# A nanobody against bacterial queuine tRNA-ribosyltransferase

The starting design was a 120-residue nanobody that sat against a mostly helical surface of bacterial queuine tRNA-ribosyltransferase. Every structure and binding outcome described here was computed rather than measured.

Target sequence: MGTPDDILKSVARGIDMFDCVLPTRAGRHGLAFTRFGRINLRNARYAEDSRPLDPQSPCPAARDYSRAYLHHLVKSNEALGGMLLTWNNLSYYQQRMQDIRTSIKAGCYADFCAEANALWEQSNKALAH

Starting binder sequence: EVQLVESGGGLVQPGGSLRLSCTTSTSISRFENMGWYRQAPGKQRELVASINKKGRTYYADSMKGRFTISRDNARNTVFLEMNNLTTEDTAVYYCNALEFSGGRIAGNYWGQGTQVTVSS

Predicted starting complex, target first:
């Protein structure tokens, strides 16, 4: 029973090392983490983008606010901008960890990772600048 | 709306065999992964076997070689063939289905379970 438990322990240890610093620092700098990749809300391409960060997220910061609104909050140095992005980023880490634990218990972690990585790679290509 | 119905449990003698079935109320192709878990009294539910859409299987080490998971897409059914049963295999067996969406698990569905009892 070593392999699934070892993977879970390794991922949990890594998340514990970065769970408060990386997502909060990224949020204050205008960076959102999503299951599709990173979104730099300071980029002018989002100035009129009415899409949310992720319409299927359980997190209101990701679901109920447009990228354009978040862009303007971040560009204006409004405290709410950093707070919403930090909330999104912490929720993303929490969701990712829960999905990892579930996929390991179900014996389908590799399939889960393949789907997640394909979406992440597609998003990174779209963010190439 | 998703329903998973297990069947095929019952009483069997040590060394015996059983075949469990799990039938879904919707197309089985909807689920990226299906599996069997079991729970004995006073113990945590544990994975027995799983199978993905492509037919790739995974087995817990203690079941390897004795149990076989398979799927029949036309019948929307997943099977667990259990051979060389011992009293330690006595448990409630649960069917599980996982639905992926957008790089996340969007649905995690369970059946009500079927009792397997191995006793002389």
């Amino acid at each position: 029973m070593g392999t699934p438990d070892d993977i879970l322990k390794s991922v949990a240890r890594g998340i514990d090392m970065f769970d408060c610093v990386l997502p909060t620092r990224a949020g204050r700098h205008g960076l959102a983490f999503t299951r599709f990749g990173r979104i730099n809300l300071r980029n002018a391409r989002y100035a009129e983008d009415s899409r949310p960060l992720d319409p299927q997220s359980p997190c209101p910061a990701a679901r109920d606010y447009s990228r354009a609104y978040l862009h303007h909050l971040v560009k204006s140095n409004e405290a709410l901008g950093g707070m919403l992005l930090t909330w999104n980023n912490l929720s993303y880490y929490q969701q990712r960890m829960q999905d990892i634990r579930t996929s390991i218990k179900a014996g389908c972690y590799a399939d889960f990772c393949a789907e997640a990585n394909a979406l992440w790679e597609q998003s990174n290509k779209a963010l190439a600048h | 709306e998703v329903q998973l119905v297990e069947s095929g449990g019952g009483l069997v003698q040590p060394g015996g065999s059983l075949r469990l079935s799990c039938t879904t109320s919707t197309s089985i192709s909807r689920f990226e992964n299906m599996g069997w878990y079991r729970q004995a009294p006073g113990k945590q539910r544990e994975l027995v076997a799983s199978i993905n859409k492509k037919g790739r299987t995974y087995y817990a080490d203690s079941m390897k070689g004795r149990f076989t998971i398979s799927r029949d897409n036309a019948r929307n059914t997943v099977f667990l063939e259990m051979n060389n049963l011992t009293t330690e295999d006595t448990a409630v067996y649960y069917c599980n289905a996982l639905e992926f969406s957008g790089g996340r698990i969007a649905g995690n569905y369970w059946g009500q379970g079927t009792q397997v009892t191995v006793s002389s």

Residues are numbered sequentially along each chain, not by an antibody scheme. In the binder's CDR3, F100 lay against target D111, F112 and E115, and I105 against target D99, T102 and F112, while binder L98 and R104 met target T102 and R35, respectively. Binder Y37 and L47 of the framework, with S50 and Y58 of CDR2, gathered around a helix end at target K105 to G107. Binder N33 of CDR1 touched target C108, and binder N52 of CDR2 hydrogen-bonded to target D111. This design was the first reference, and each candidate was built from and compared with the reference then current.

1. The first candidate was Y58D+I105L. The tyrosine had rested on target G107, and the isoleucine on target D99, T102 and F112. Within the binder, the pair decreased predicted affinity. No reliable pose emerged, so the contacts offered no explanation, and neither replacement could be blamed alone.

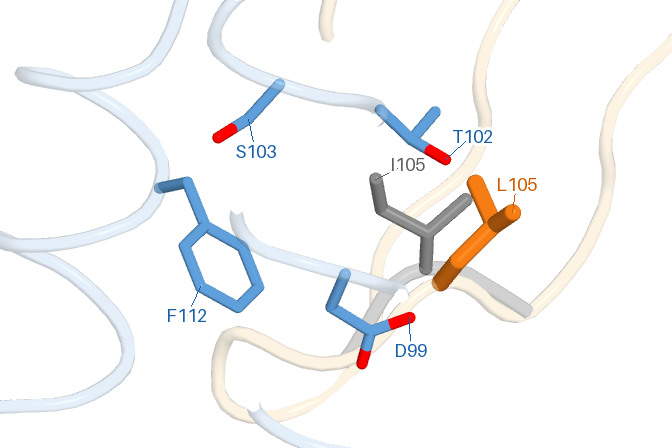
Binder I105L, overlaid on the earlier design's pose near target D99, T102, S103 and F112, with the old side chain gray, the new one orange and target residues blue. The close-ups each come from a single predicted structure, whose polar contacts are dashed; only those that persist from model to model count as bonds in the text.

2. F100R replaced the CDR3 ring lying against target D111, F112 and E115. Incorporating it was predicted to reduce affinity. The binder could not be placed with confidence. Despite the acidic neighbors, nonpolar packing probably mattered more here than an opposite charge.

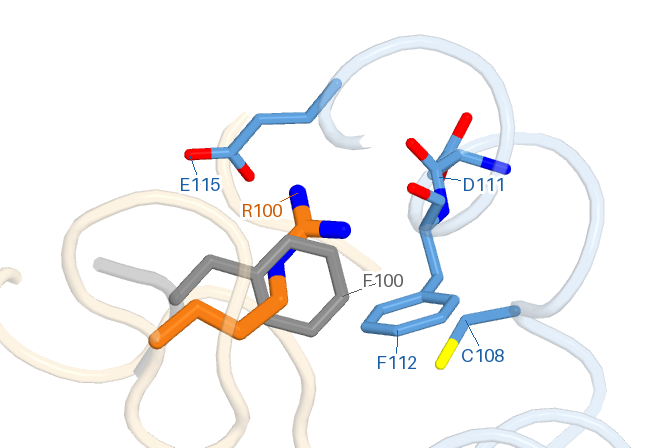
Binder F100R near target C108, D111, F112 and E115.

3. S50G+Y58V altered CDR2, where the serine had hydrogen-bonded to the backbone of target A106 and the tyrosine had touched target G107. This candidate was predicted to bind more weakly than the reference. Its pose was uncertain, but losing either the serine hydroxyl or the ring may have loosened the hold on the helix end.

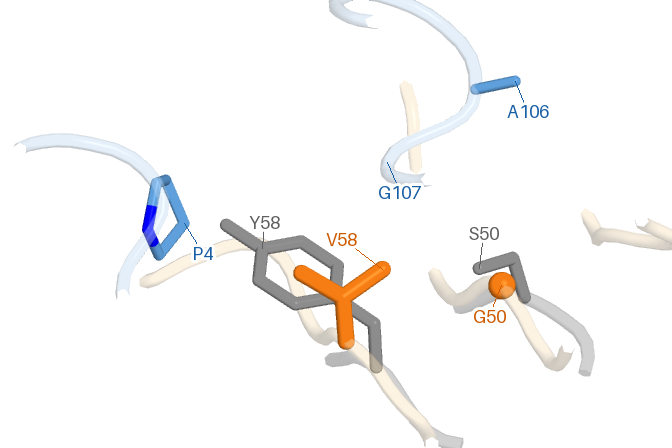
Binder S50G+Y58V near target P4, A106 and G107.

4. F100M put a flexible side chain where the ring had met target D111, F112 and E115. The change left predicted affinity about the same and was not kept. Methionine lay against target C108 and F112, suggesting that another sizable hydrophobic group could do the ring's work.

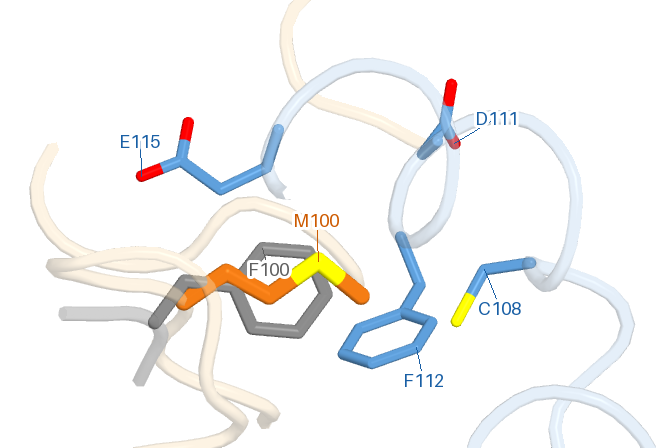
Binder F100M near target C108, D111, F112 and E115.

5. I105V shortened the CDR3 residue resting on target D99, T102 and F112. Incorporating it boosted predicted affinity, and the candidate became the reference. Valine preserved those contacts and the backbone hydrogen bond to target D99, while binder N52 stopped packing against target D111. These contacts did not explain the gain.

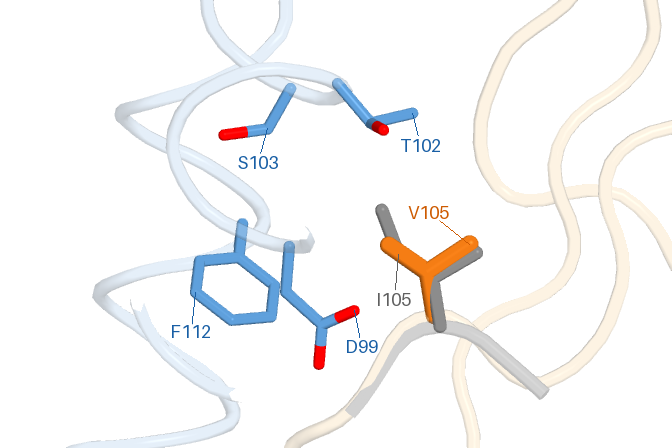
Binder I105V near target D99, T102, S103 and F112.

6. S101R lengthened a CDR3 residue that had only grazed target E115. Candidate and reference were predicted to bind about equally, so serine stayed. Arginine also just brushed the glutamate, and its charge apparently found little use.

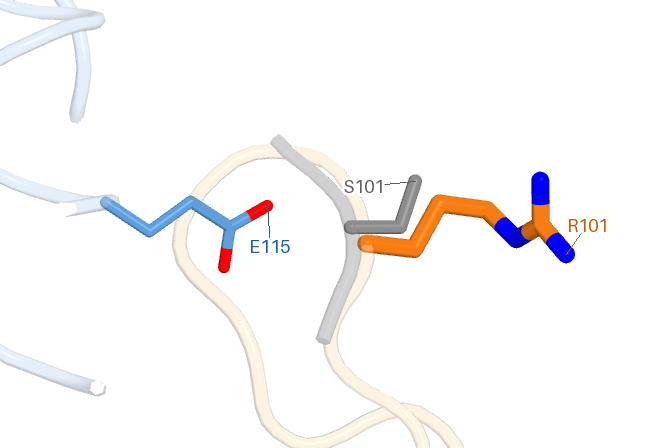
Binder S101R near target E115.

7. R56N+V105I changed a CDR2 arginine with no stable target contact and restored isoleucine where valine had met target D99, T102 and F112. Together the replacements greatly increased predicted affinity, and both were carried forward. Isoleucine now also touched target S103, while binder N56 had no steady partner. Since this new reference differed from the start only by R56N, that replacement probably supplied the gain, by some indirect route that the contacts did not reveal.

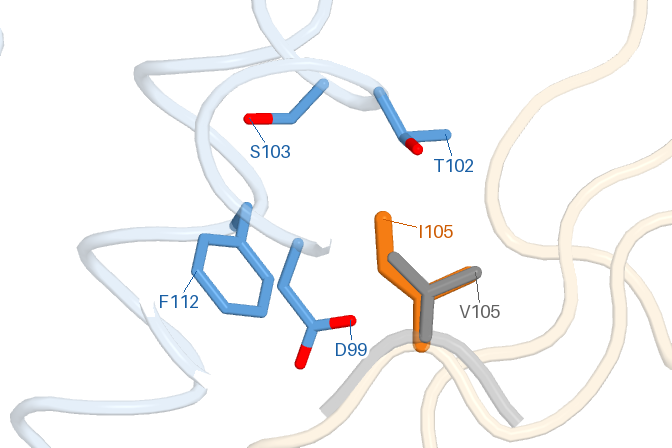
Binder V105I near target D99, T102, S103 and F112.

8. N33R replaced the CDR1 asparagine touching target C108. Incorporating it hardly altered predicted affinity, and the reference stood. Arginine packed against target A106 and C108 and formed a salt bridge with target D111. Binder E32 also came close to that aspartate, so repulsion may have offset the attraction.

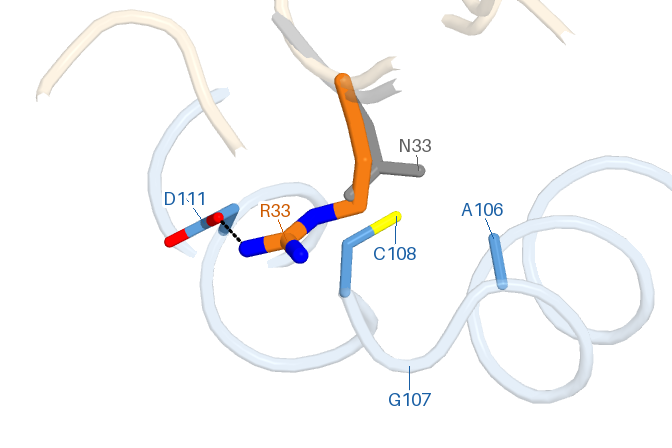
Binder N33R near target A106, G107, C108 and D111.

9. I105Q placed an amide where isoleucine had met target D99, T102, S103 and F112. Against the reference, the candidate was predicted to bind far more weakly. No dependable pose was found. A polar, flexible side chain was presumably a poor substitute for a compact hydrocarbon beside the target's phenylalanine.

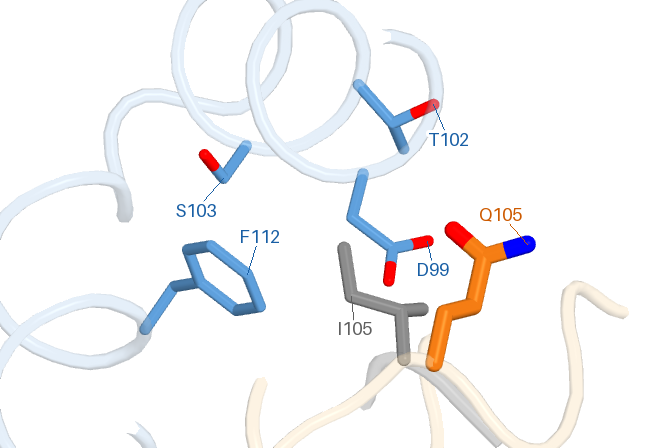
Binder I105Q near target D99, T102, S103 and F112.

10. S50N enlarged the CDR2 residue hydrogen-bonded to the backbone of target A106. The change sharply decreased predicted affinity. The bond survived, but binder L47, Y58 and L98 lost their packing against target A106, G107 and T102, respectively. The extra bulk probably held the surrounding surfaces apart.

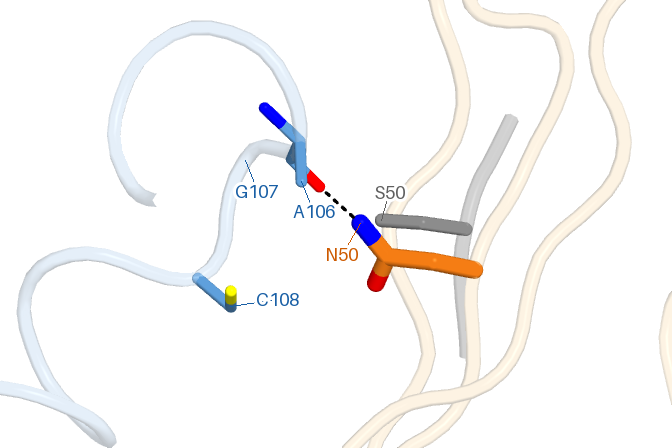
Binder S50N near target A106, G107 and C108.

11. L98T+R104H altered CDR3, where the leucine had touched target T102 and the arginine, in this reference, had hydrogen-bonded to target Q95. Incorporating both greatly reduced predicted affinity. Histidine lay against target R35, and threonine only skimmed target A106 and C108. Binder F100 and N108 gained packing, but binder L47, S50 and Y58 lost their contacts with target A106 and G107. Release of the helix end may explain the decline, though neither replacement was tested alone.

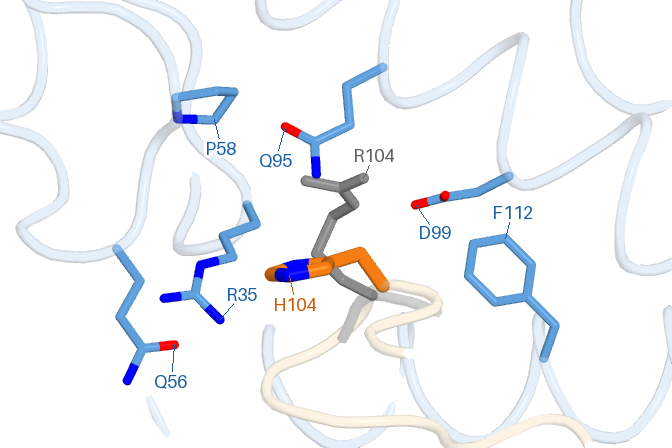
Binder R104H near target R35, Q95, D99 and F112.

12. R104Y exchanged the arginine bonded to target Q95 for an aromatic residue. The candidate was predicted to bind about as well as the reference and was not adopted. Tyrosine leaned on target R35, perhaps trading a hydrogen bond for packing of similar worth.

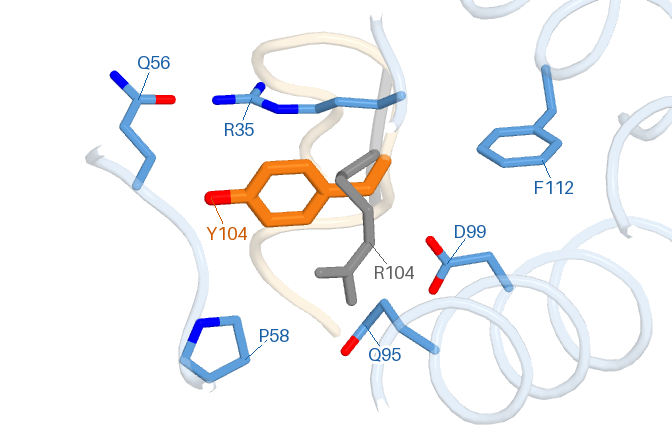
Binder R104Y near target R35, Q95, D99 and F112.

13. N33G+I105L removed the side chain touching target C108 and moved the branch point of the one against target D99, T102, S103 and F112. The pair strongly decreased predicted affinity. Glycine made no lasting contact, although binder F100 now reached target C108. Leucine kept the backbone hydrogen bond but lost target S103 and F112. Its shape may have fitted less well, but the glycine could also have been responsible.

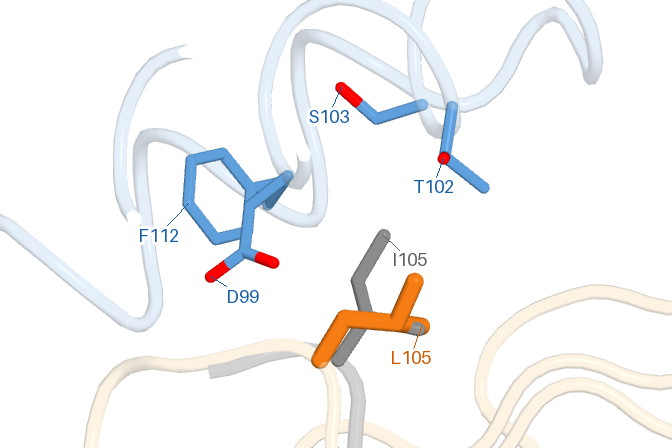
Binder I105L near target D99, T102, S103 and F112.

14. R104L put an aliphatic residue in place of the arginine bonded to target Q95. Incorporating it raised predicted affinity, making this candidate the reference. Leucine nestled among target R35, Y92, Q95 and R96. The backbone of binder G102 switched its hydrogen bond from target R35 to Y92, binder F100 gained target C108, and binder L98 left target T102. Leucine likely suited the ring and hydrocarbon stems lining this site, while removing a positive charge near the target's arginines.

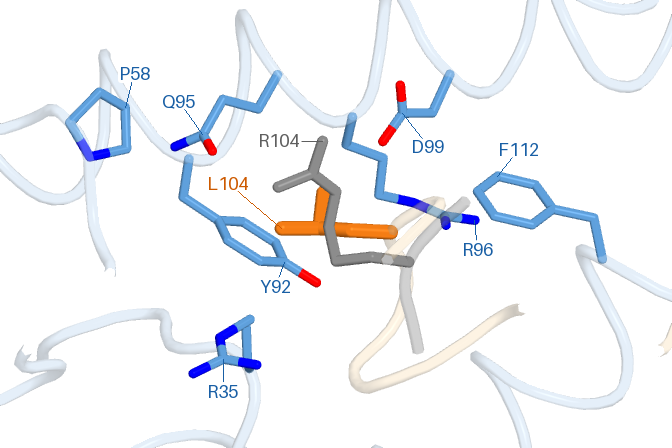
Binder R104L near target R35, Y92, Q95 and R96.

15. N33R, now on the reference carrying L104, again replaced the asparagine touching target C108. The candidate was predicted to bind far more weakly than the reference. Arginine kept that contact and again formed a salt bridge with target D111. The contacts did not show why a previously neutral replacement had become costly.

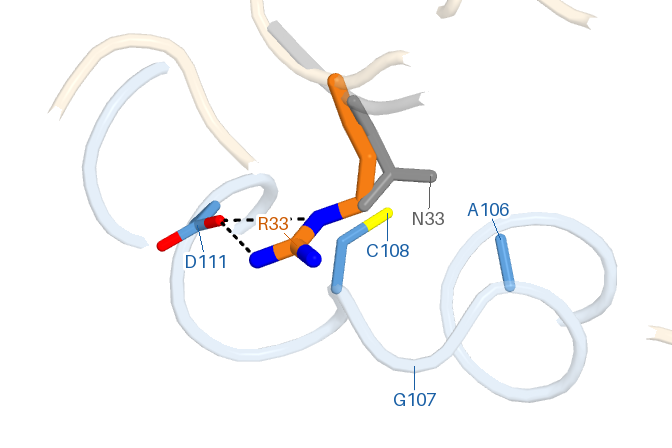
Binder N33R near target A106, G107, C108 and D111.

16. S50R+F100V changed the serine bonded to target A106 and the ring against target C108, D111, F112 and E115. Within the binder, the pair greatly decreased predicted affinity. The pose could not be established. Crowding by arginine and reduced packing by valine were both plausible causes.

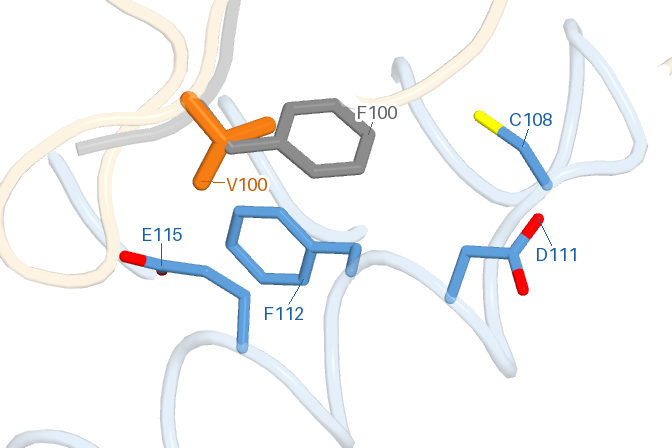
Binder F100V near target C108, D111, F112 and E115.

17. L104W enlarged the residue lying among target R35, Y92, Q95 and R96. Incorporating it was predicted to reduce affinity steeply. Tryptophan kept those neighbors, and binder L98 regained target T102. However, backbone hydrogen bonds disappeared between binder G102 and target Y92 and E115, and between binder G103 and target E115. The bulky ring probably displaced the adjoining loop.

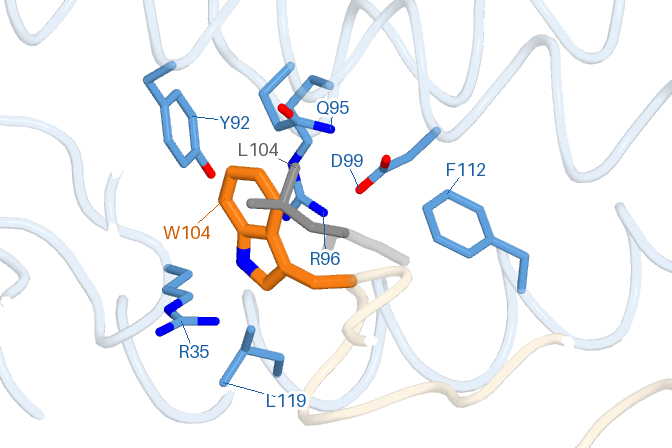
Binder L104W near target R35, Y92, Q95 and R96.

18. S50Y introduced a ring at the serine bonded to the backbone of target A106. Compared with the reference, the candidate was predicted to bind much more weakly. Tyrosine packed against target A106 and C108 without that bond, and binder G103 lost its backbone hydrogen bond to target R96. Again, the site seemed to have little spare room.

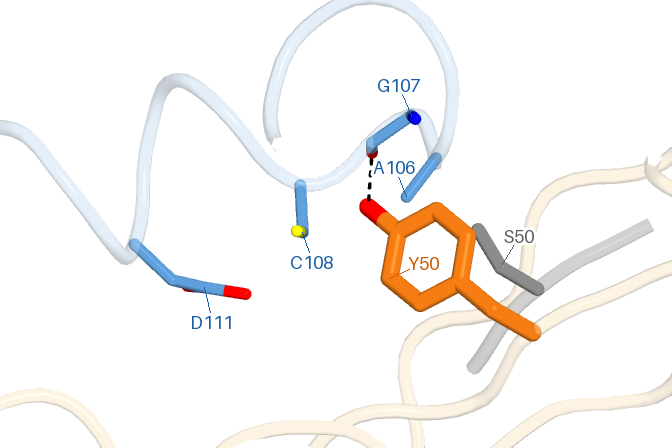
Binder S50Y near target A106, G107, C108 and D111.

The best design was candidate 14, which differed from the start by R56N+R104L. Its interface was modelled with confidence, and it was predicted to bind far better than the starting design.

Final binder sequence: EVQLVESGGGLVQPGGSLRLSCTTSTSISRFENMGWYRQAPGKQRELVASINKKGNTYYADSMKGRFTISRDNARNTVFLEMNNLTTEDTAVYYCNALEFSGGLIAGNYWGQGTQVTVSS

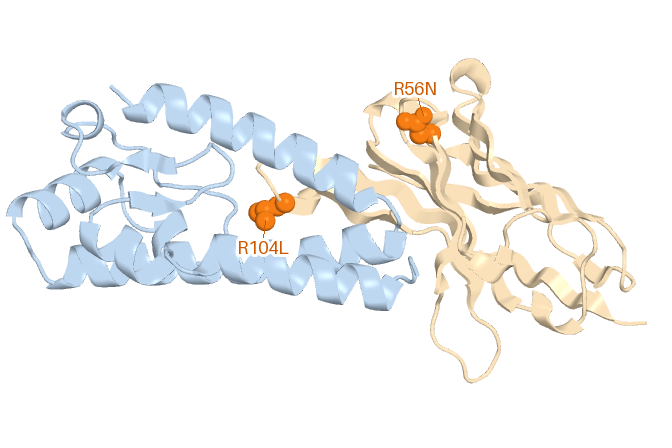
The final complex, with the target pale blue, the binder pale orange and the side chains from R56N+R104L as orange spheres.

The predictions favor a binder whose CDR3 lays well-sized hydrophobic side chains against the target's helices. Binder position 100 suits phenylalanine or methionine beside target F112. Position 105 suits β-branched isoleucine or valine, with its backbone bonded to target D99. Position 104 suits leucine among target R35, Y92, Q95 and R96, leaving the backbone of binder G102 and G103 able to bond to target Y92, R96 and E115. At the helix end around target A106 and G107, the predictions favor the binder's small, hydrogen-bonding S50, supported by Y37, L47 and Y58. They also favor asparagine at binder positions 33 and 56, the latter without steady target contact.

The predictions argue against enlarging binder S50, and against arginine at 100, tryptophan at 104 or glutamine at 105. Arginines placed near target D111 and E115 never improved predicted binding, even when a salt bridge formed. On this surface, close fit appears to count for more than added charge.